# Side-chain changes in a minibinder against bacterial ferredoxin

This site on bacterial ferredoxin, a small iron–sulfur electron carrier, mixes acidic side chains with nonpolar residues and exposed loop backbone. A binder must cover the nonpolar surface without stranding the polar groups beside it. Every structure and outcome here is computed, and none is measured.

Target sequence: MAYVITQRCVGTKAGSCTEVCPVDCIQPTPDHPDFDEVEQLFINPDDCIECGACVPVCPNDAVFDEEDVPQDLLGDIAANAAHFAA

Starting binder, 93 residues: SERARLFRYLEFIRLVIKVAIDFLIEHPEETGDDDEKMRELIIRLIREAVPVLARERGFDFSEEELREMVRMTLRMFEEFEDKIIARIKRKRQ

In silico complex, binder last:
Amino acid sequence: MAYVITQRCVGTKAGSCTEVCPVDCIQPTPDHPDFDEVEQLFINPDDCIECGACVPVCPNDAVFDEEDVPQDLLGDIAANAAHFAA
Amino acid sequence: SERARLFRYLEFIRLVIKVAIDFLIEHPEETGDDDEKMRELIIRLIREAVPVLARERGFDFSEEELREMVRMTLRMFEEFEDKIIARIKRKRQ
Repeated sequence: MAYVITQRCVGTKAGSCTEVCPVDCIQPTPDHPDFDEVEQLFINPDDCIECGACVPVCPNDAVFDEEDVPQDLLGDIAANAAHFAA
Repeated sequence: SERARLFRYLEFIRLVIKVAIDFLIEHPEETGDDDEKMRELIIRLIREAVPVLARERGFDFSEEELREMVRMTLRMFEEFEDKIIARIKRKRQ
């Protein structure tokens, strides 16, 4: 299943995950004008190849395989998909 | 640190795979939609790009590290090749 960036990312937005995604499914990137407009980054579940490279590089441990998302953060699964639906 | 070393390796692997993906998107004539031709070309590009990108981007990898980067990058591509190939085809449209 796709990986998910949870709200643990809020406020930090380190951007390390965007630098290691080989298919660039994590957005917005730090150089995009939208970077300053969002509170966190998002993984496009339609493009994620499920490689997991983004997990160990996040300083806030915000990134999970969908099946491992903590129960109190389950709403973030939909939040990632919703970011790309518009 | 261990995290910084892992990040450096993952960043480099991403750069190599991205170069290969972008080449196939920009040059559909090299393979058409033939999955086997796409796979073979990506593998060749990975092997050729590792030493070049390491030098160009200032990664000071030893010869042993360069060989390991080739192996790790090929392993990632081969494990996820169906999704990578599907993405290339979508971006060509």

Binder helix 1 faces the target mainly from Ser16 to Asp24 and around Pro56, while helix 3 meets Val23 and the loop from Asp46 to Cys51. All changes are in the binder. Each mutant is built on and compared with the current lead, initially the starting design.

1. R3L and K83R change an arginine that hydrogen-bonds to the backbone of target Cys58 and a lysine that touches target Ile49 and pairs with Glu50. The mutant comes out behind in the prediction and is dropped. It has no reliably modelled binding position, so contacts cannot show which change is responsible.

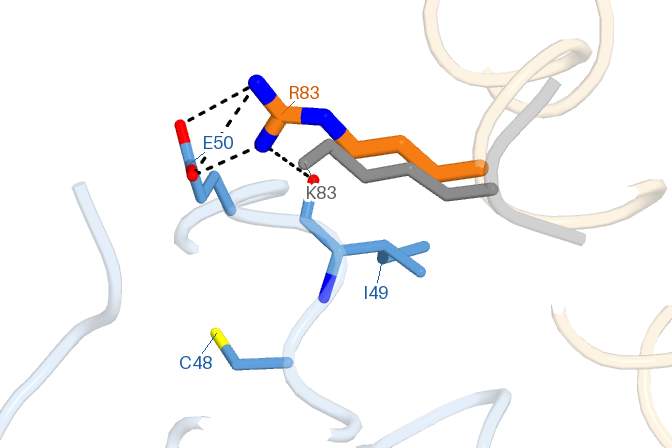
K83R beside target Ile49 and Glu50, with the old side chain gray, the new one orange and target residues blue. In every panel, a dashed line is a polar contact in that particular model; the text follows the consensus of the predictions, so the two can differ.

2. F7S replaces a ring lying against target Ser16, Glu19, Val20 and Val57, and K18V replaces a salt-bridge partner of target Asp24. Computed binding holds about level, and neither change is kept. Ser7 only grazes the two target valines, while Val18 meets target Pro22. The contacts do not explain why these losses cost so little.

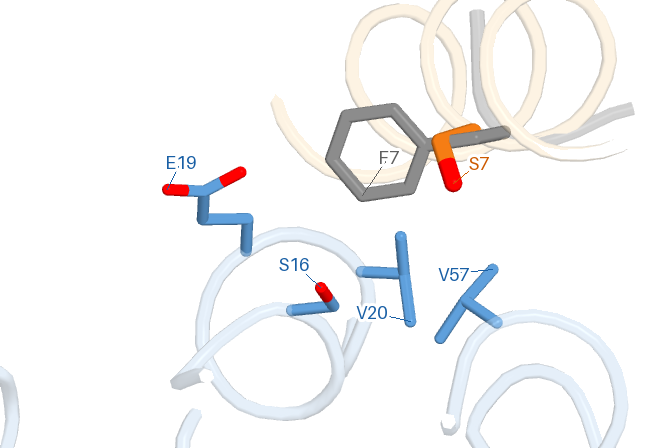
F7S with target Ser16, Glu19, Val20 and Val57.

3. R87Y changes an arginine that rests on target Val23, hydrogen-bonds to its backbone and pairs with Asp47. Computed binding goes up sharply, making this the current lead. Tyr87 keeps both Val23 interactions and lies against Asp47. Binder Arg90 gains a hydrogen bond to the backbone of target Asp46 and binder Lys91 pairs with Asp47, although binder Phe80 leaves target Ile49. The ring probably supplies a broad packing surface while its neighbours satisfy the acid.

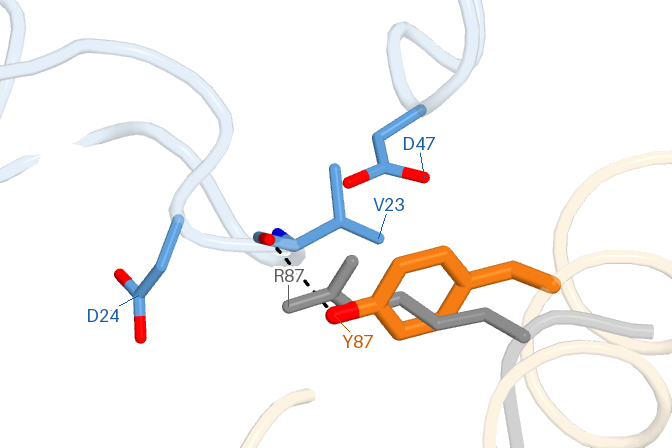
R87Y with target Val23, Asp24 and Asp47.

4. L10K puts lysine in place of a leucine touching target Val20. The predicted effect is strongly negative, and Leu10 stays. No dependable arrangement of the complex emerges, plausibly because burying a charge against nonpolar surface is costly.

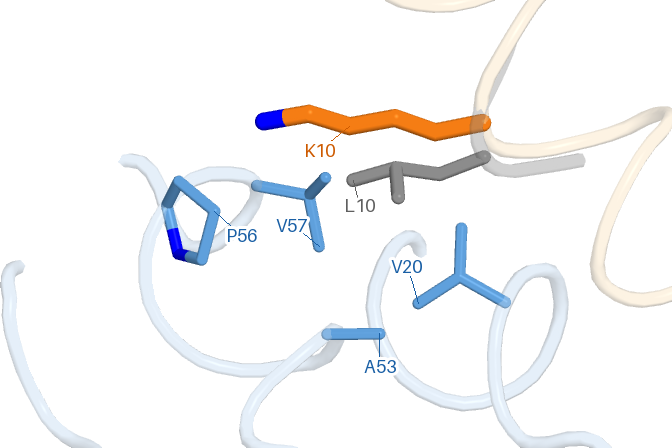
L10K, laid onto the current lead's pose, near target Val20, Ala53, Pro56 and Val57.

5. K83R, now alone, changes the lysine that lies along target Ile49 and Glu50 and pairs with the latter. The prediction scarcely moves, so the current lead stands. Arginine makes the same contacts, suggesting that either cation serves and that R3L is the likelier liability in mutant 1, although the background differs.

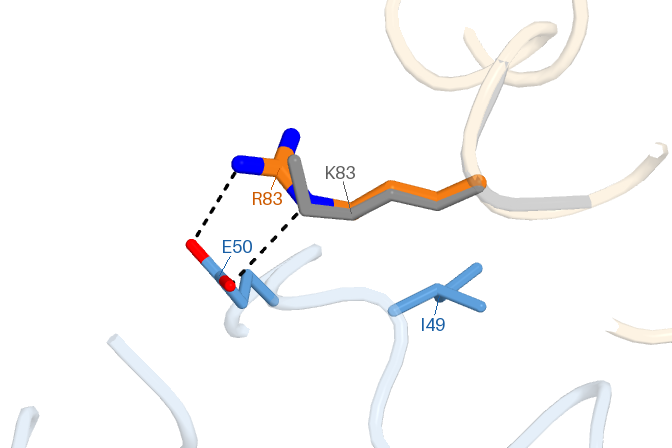
K83R with target Ile49 and Glu50.

6. L6I alters a leucine touching target Pro56, and E11V removes a negative charge near target Glu19. The net predicted effect is neutral, and the pair is set aside. Ile6 makes no consistent contact, whereas Val11 rests against Glu19. Relief of repulsion may offset lost packing, but the two effects are not separated.

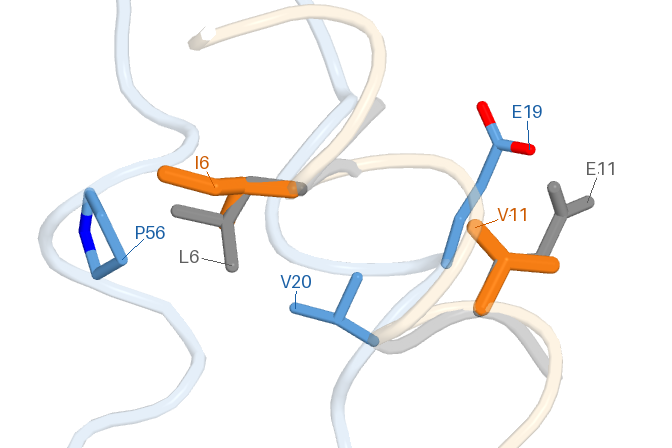
L6I and E11V with target Glu19, Val20 and Pro56.

7. F80T exchanges a ring against target Glu50 and Cys51 for a small, polar side chain. This mutant comes out ahead in the prediction and becomes the current lead. Thr80 still touches Cys51, while binder Met76 loses contact with target Pro22. No added contact explains the gain, though a smaller residue may fit the loop more easily.

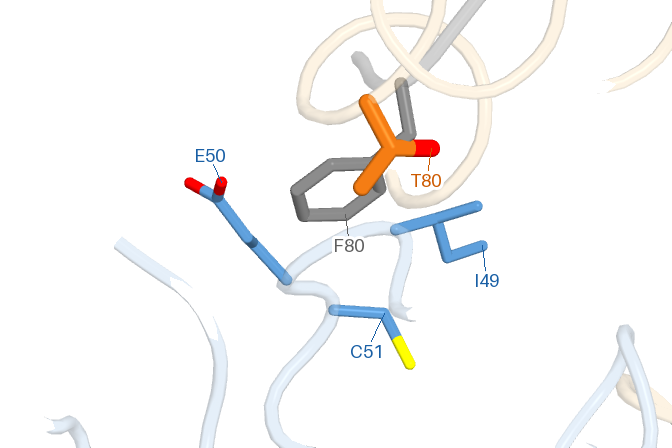
F80T with target Ile49, Glu50 and Cys51.

8. R14K changes an arginine that spans target Val20, Cys21 and Pro22, hydrogen-bonds to the Cys21 backbone and pairs with Asp24. Computed binding is essentially unchanged, and Arg14 remains. Lysine reproduces these interactions, presumably because it also carries a charged hydrogen-bond donor on a long nonpolar stem.

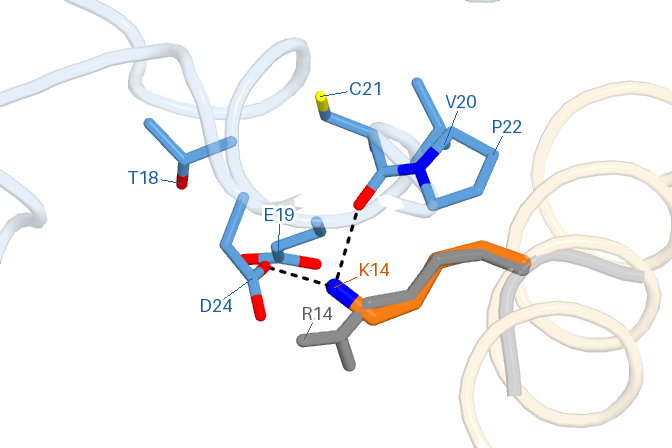
R14K with target Val20, Cys21, Pro22 and Asp24.

9. R90F replaces the arginine that bonds to the backbone of target Asp46 and pairs with Asp47. Computed binding goes down, and the change is discarded. Phe90 merely brushes Asp47. With neither a charge nor a side-chain donor, it forfeits both polar interactions, the likely source of the decline.

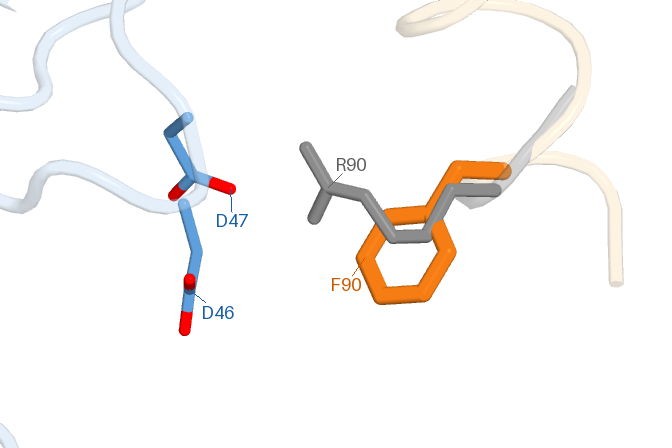
R90F with target Asp46 and Asp47.

10. R14I places a branched hydrocarbon where arginine engages target Val20 through Pro22 and Asp24. The mutant falls far behind in the prediction and is not retained. Ile14 touches target Val20, Pro22 and Ala53, but the hydrogen bond and salt bridge disappear. Elsewhere on the helix, binder Leu6 leaves target Pro56, and binder Phe7 trades target Ser16 and Glu19 for Pro56. Since lysine is tolerated, position 14 appears to be a polar anchor that packing cannot replace.

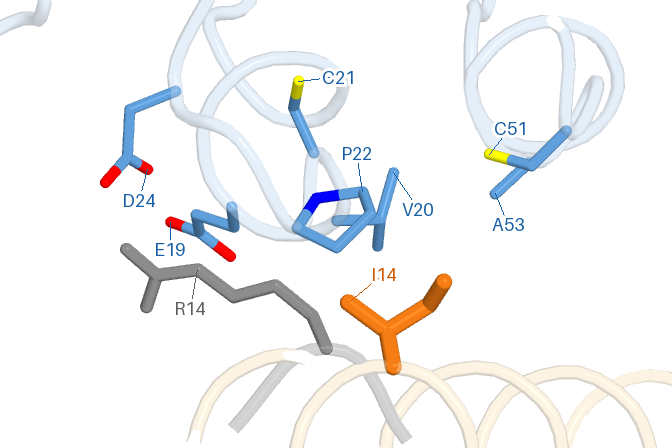
R14I with target Val20, Cys21, Pro22, Asp24 and Ala53.

11. R90K substitutes lysine for the arginine bound to target Asp46 and Asp47. It ties with the current lead in the prediction and is not adopted. Both the backbone hydrogen bond and the salt bridge survive, so a positively charged donor seems to matter more than its exact shape.

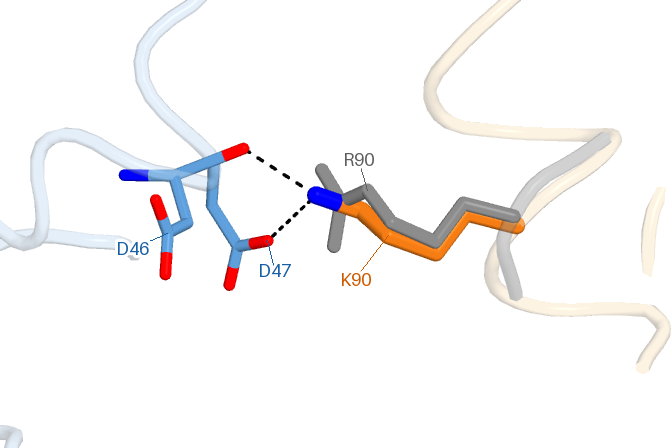
R90K with target Asp46 and Asp47.

12. E11V removes the acid near target Glu19, while I17M changes an isoleucine resting on target Pro22. The predicted effect is positive, and both changes enter the current lead. Val11 lightly touches target Glu19 and Val20, and Met17 holds Pro22, which binder Arg14 no longer contacts. Reduced repulsion and a more adaptable side chain over the proline could each help, but neither change is tested alone.

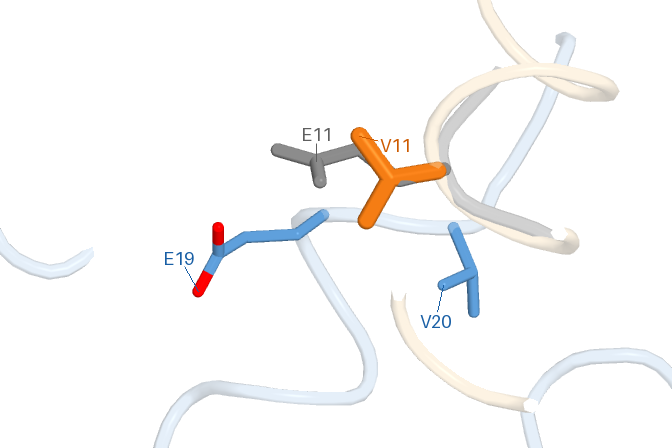
E11V with target Glu19 and Val20.

13. L10F enlarges the leucine on target Val20, and K91Q neutralizes a lysine paired with target Asp47. Computed binding stays much the same, and neither is carried forward. Phe10 reaches target Val20, Ala53 and Pro56, and binder Arg3 and Lys18 gain packing, while Gln91 only skims Asp47. Broader packing may balance the lost salt bridge, or both may matter little.

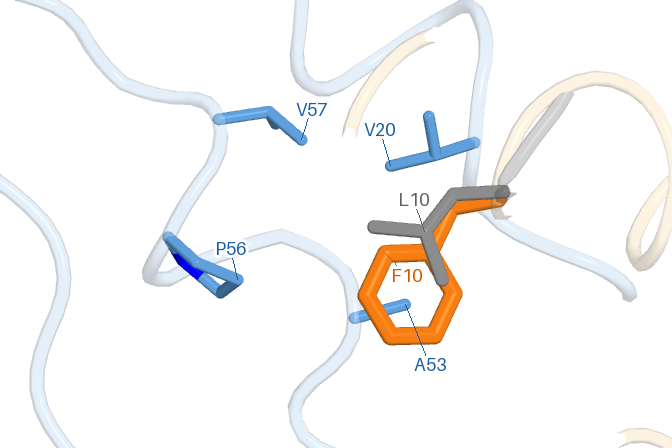
L10F with target Val20, Ala53, Pro56 and Val57.

14. L10V shortens the same leucine against target Val20. Computed binding drops steeply, leaving the current lead in place. Val10 still touches Val20, but binder Met17 loses target Pro22 as binder Arg14 picks up that proline and target Glu19. The shorter, β-branched side chain may fill the space poorly and alter how the helix sits, so nonpolar character alone seems insufficient.

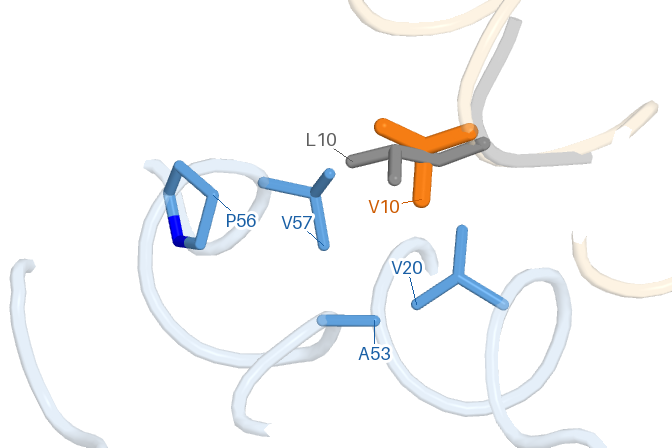
L10V with target Val20, Ala53, Pro56 and Val57.

15. Y87F removes the hydroxyl from the ring lying on target Val23 and Asp47. The predicted effect is negligible, and Tyr87 is retained. Phenylalanine covers the same residues, which suggests that the benefit at this position comes mainly from the ring.

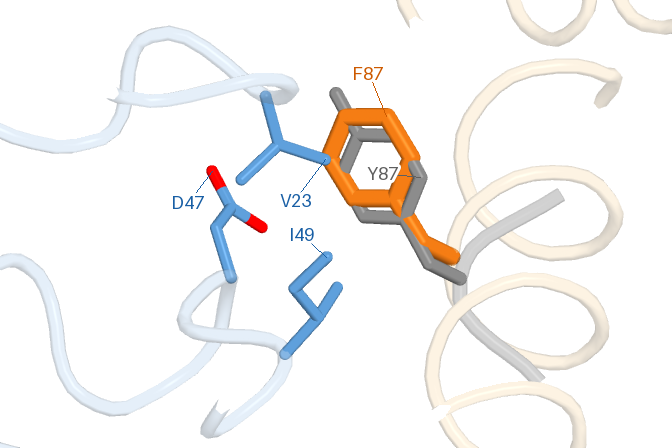
Y87F with target Val23, Asp47 and Ile49.

16. L10V and M76G trim the side chains touching target Val20 and Cys51, respectively. The pair comes out far behind in the prediction and is rejected. Val10 contacts target Val20 and Ala53, Gly76 has no lasting contact, and binder Met17 again leaves target Pro22. Because L10V alone produces a large predicted loss, the cost of M76G is unresolved.

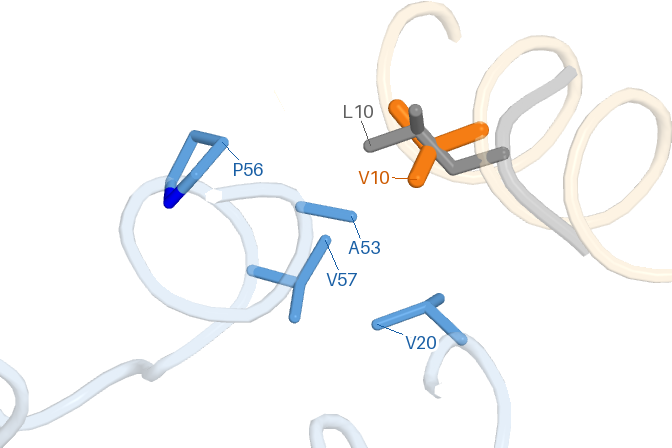
L10V in the double mutant, with target Val20, Ala53, Pro56 and Val57.

17. K18R changes the lysine paired with target Asp24. Computed binding shows no clear shift, so Lys18 stays. Arg18 keeps the salt bridge and adds a hydrogen bond to the backbone of target Pro22, which binder Met76 also touches again. The extra bond may do little more than replace one to water.

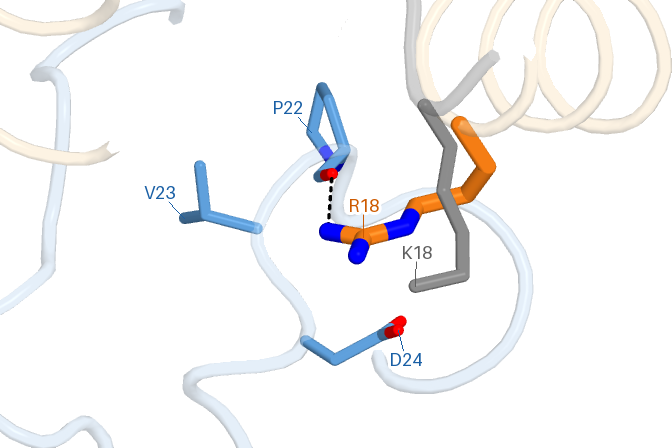
K18R with target Pro22, Val23 and Asp24.

The best design is mutant 12, carrying E11V, I17M, F80T and R87Y. It comes out far ahead of the start in the prediction, with a confidently modelled interface.

Final sequence: SERARLFRYLVFIRLVMKVAIDFLIEHPEETGDDDEKMRELIIRLIREAVPVLARERGFDFSEEELREMVRMTLRMFEETEDKIIAYIKRKRQ

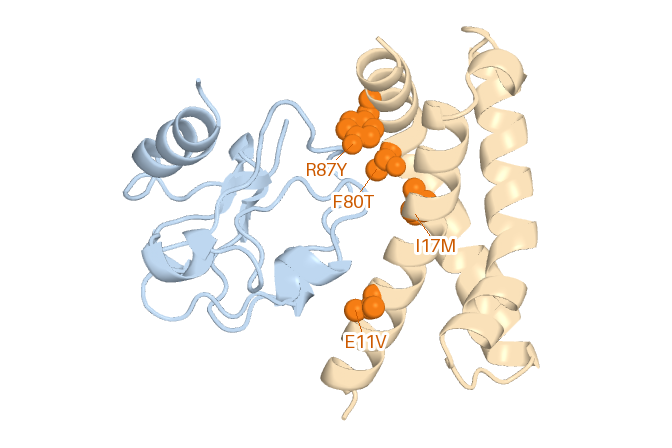
The final complex, with the target pale blue, the binder pale orange and side chains that differ from the start as orange spheres.

On binder helix 1, the predictions favor a sizeable nonpolar residue at position 10 against target Val20: leucine, or possibly phenylalanine, but not valine or lysine. At position 14 they favor arginine or lysine, reaching the target's Cys21 backbone and Asp24, and strongly disfavor isoleucine. Valine at 11 and methionine at 17 are favored together, removing an acid beside target Glu19 while covering Pro22.

On helix 3, they favor an aromatic ring at 87 over target Val23 and Asp47, and threonine rather than phenylalanine at 80 beside target Cys51. Either lysine or arginine suits position 83 opposite target Glu50 and position 90 opposite target Asp46 and Asp47. Although a ring can usefully replace arginine at 87, the predictions argue against nonpolar replacements at 14 and 90, where a cation engages both an acid and the target backbone.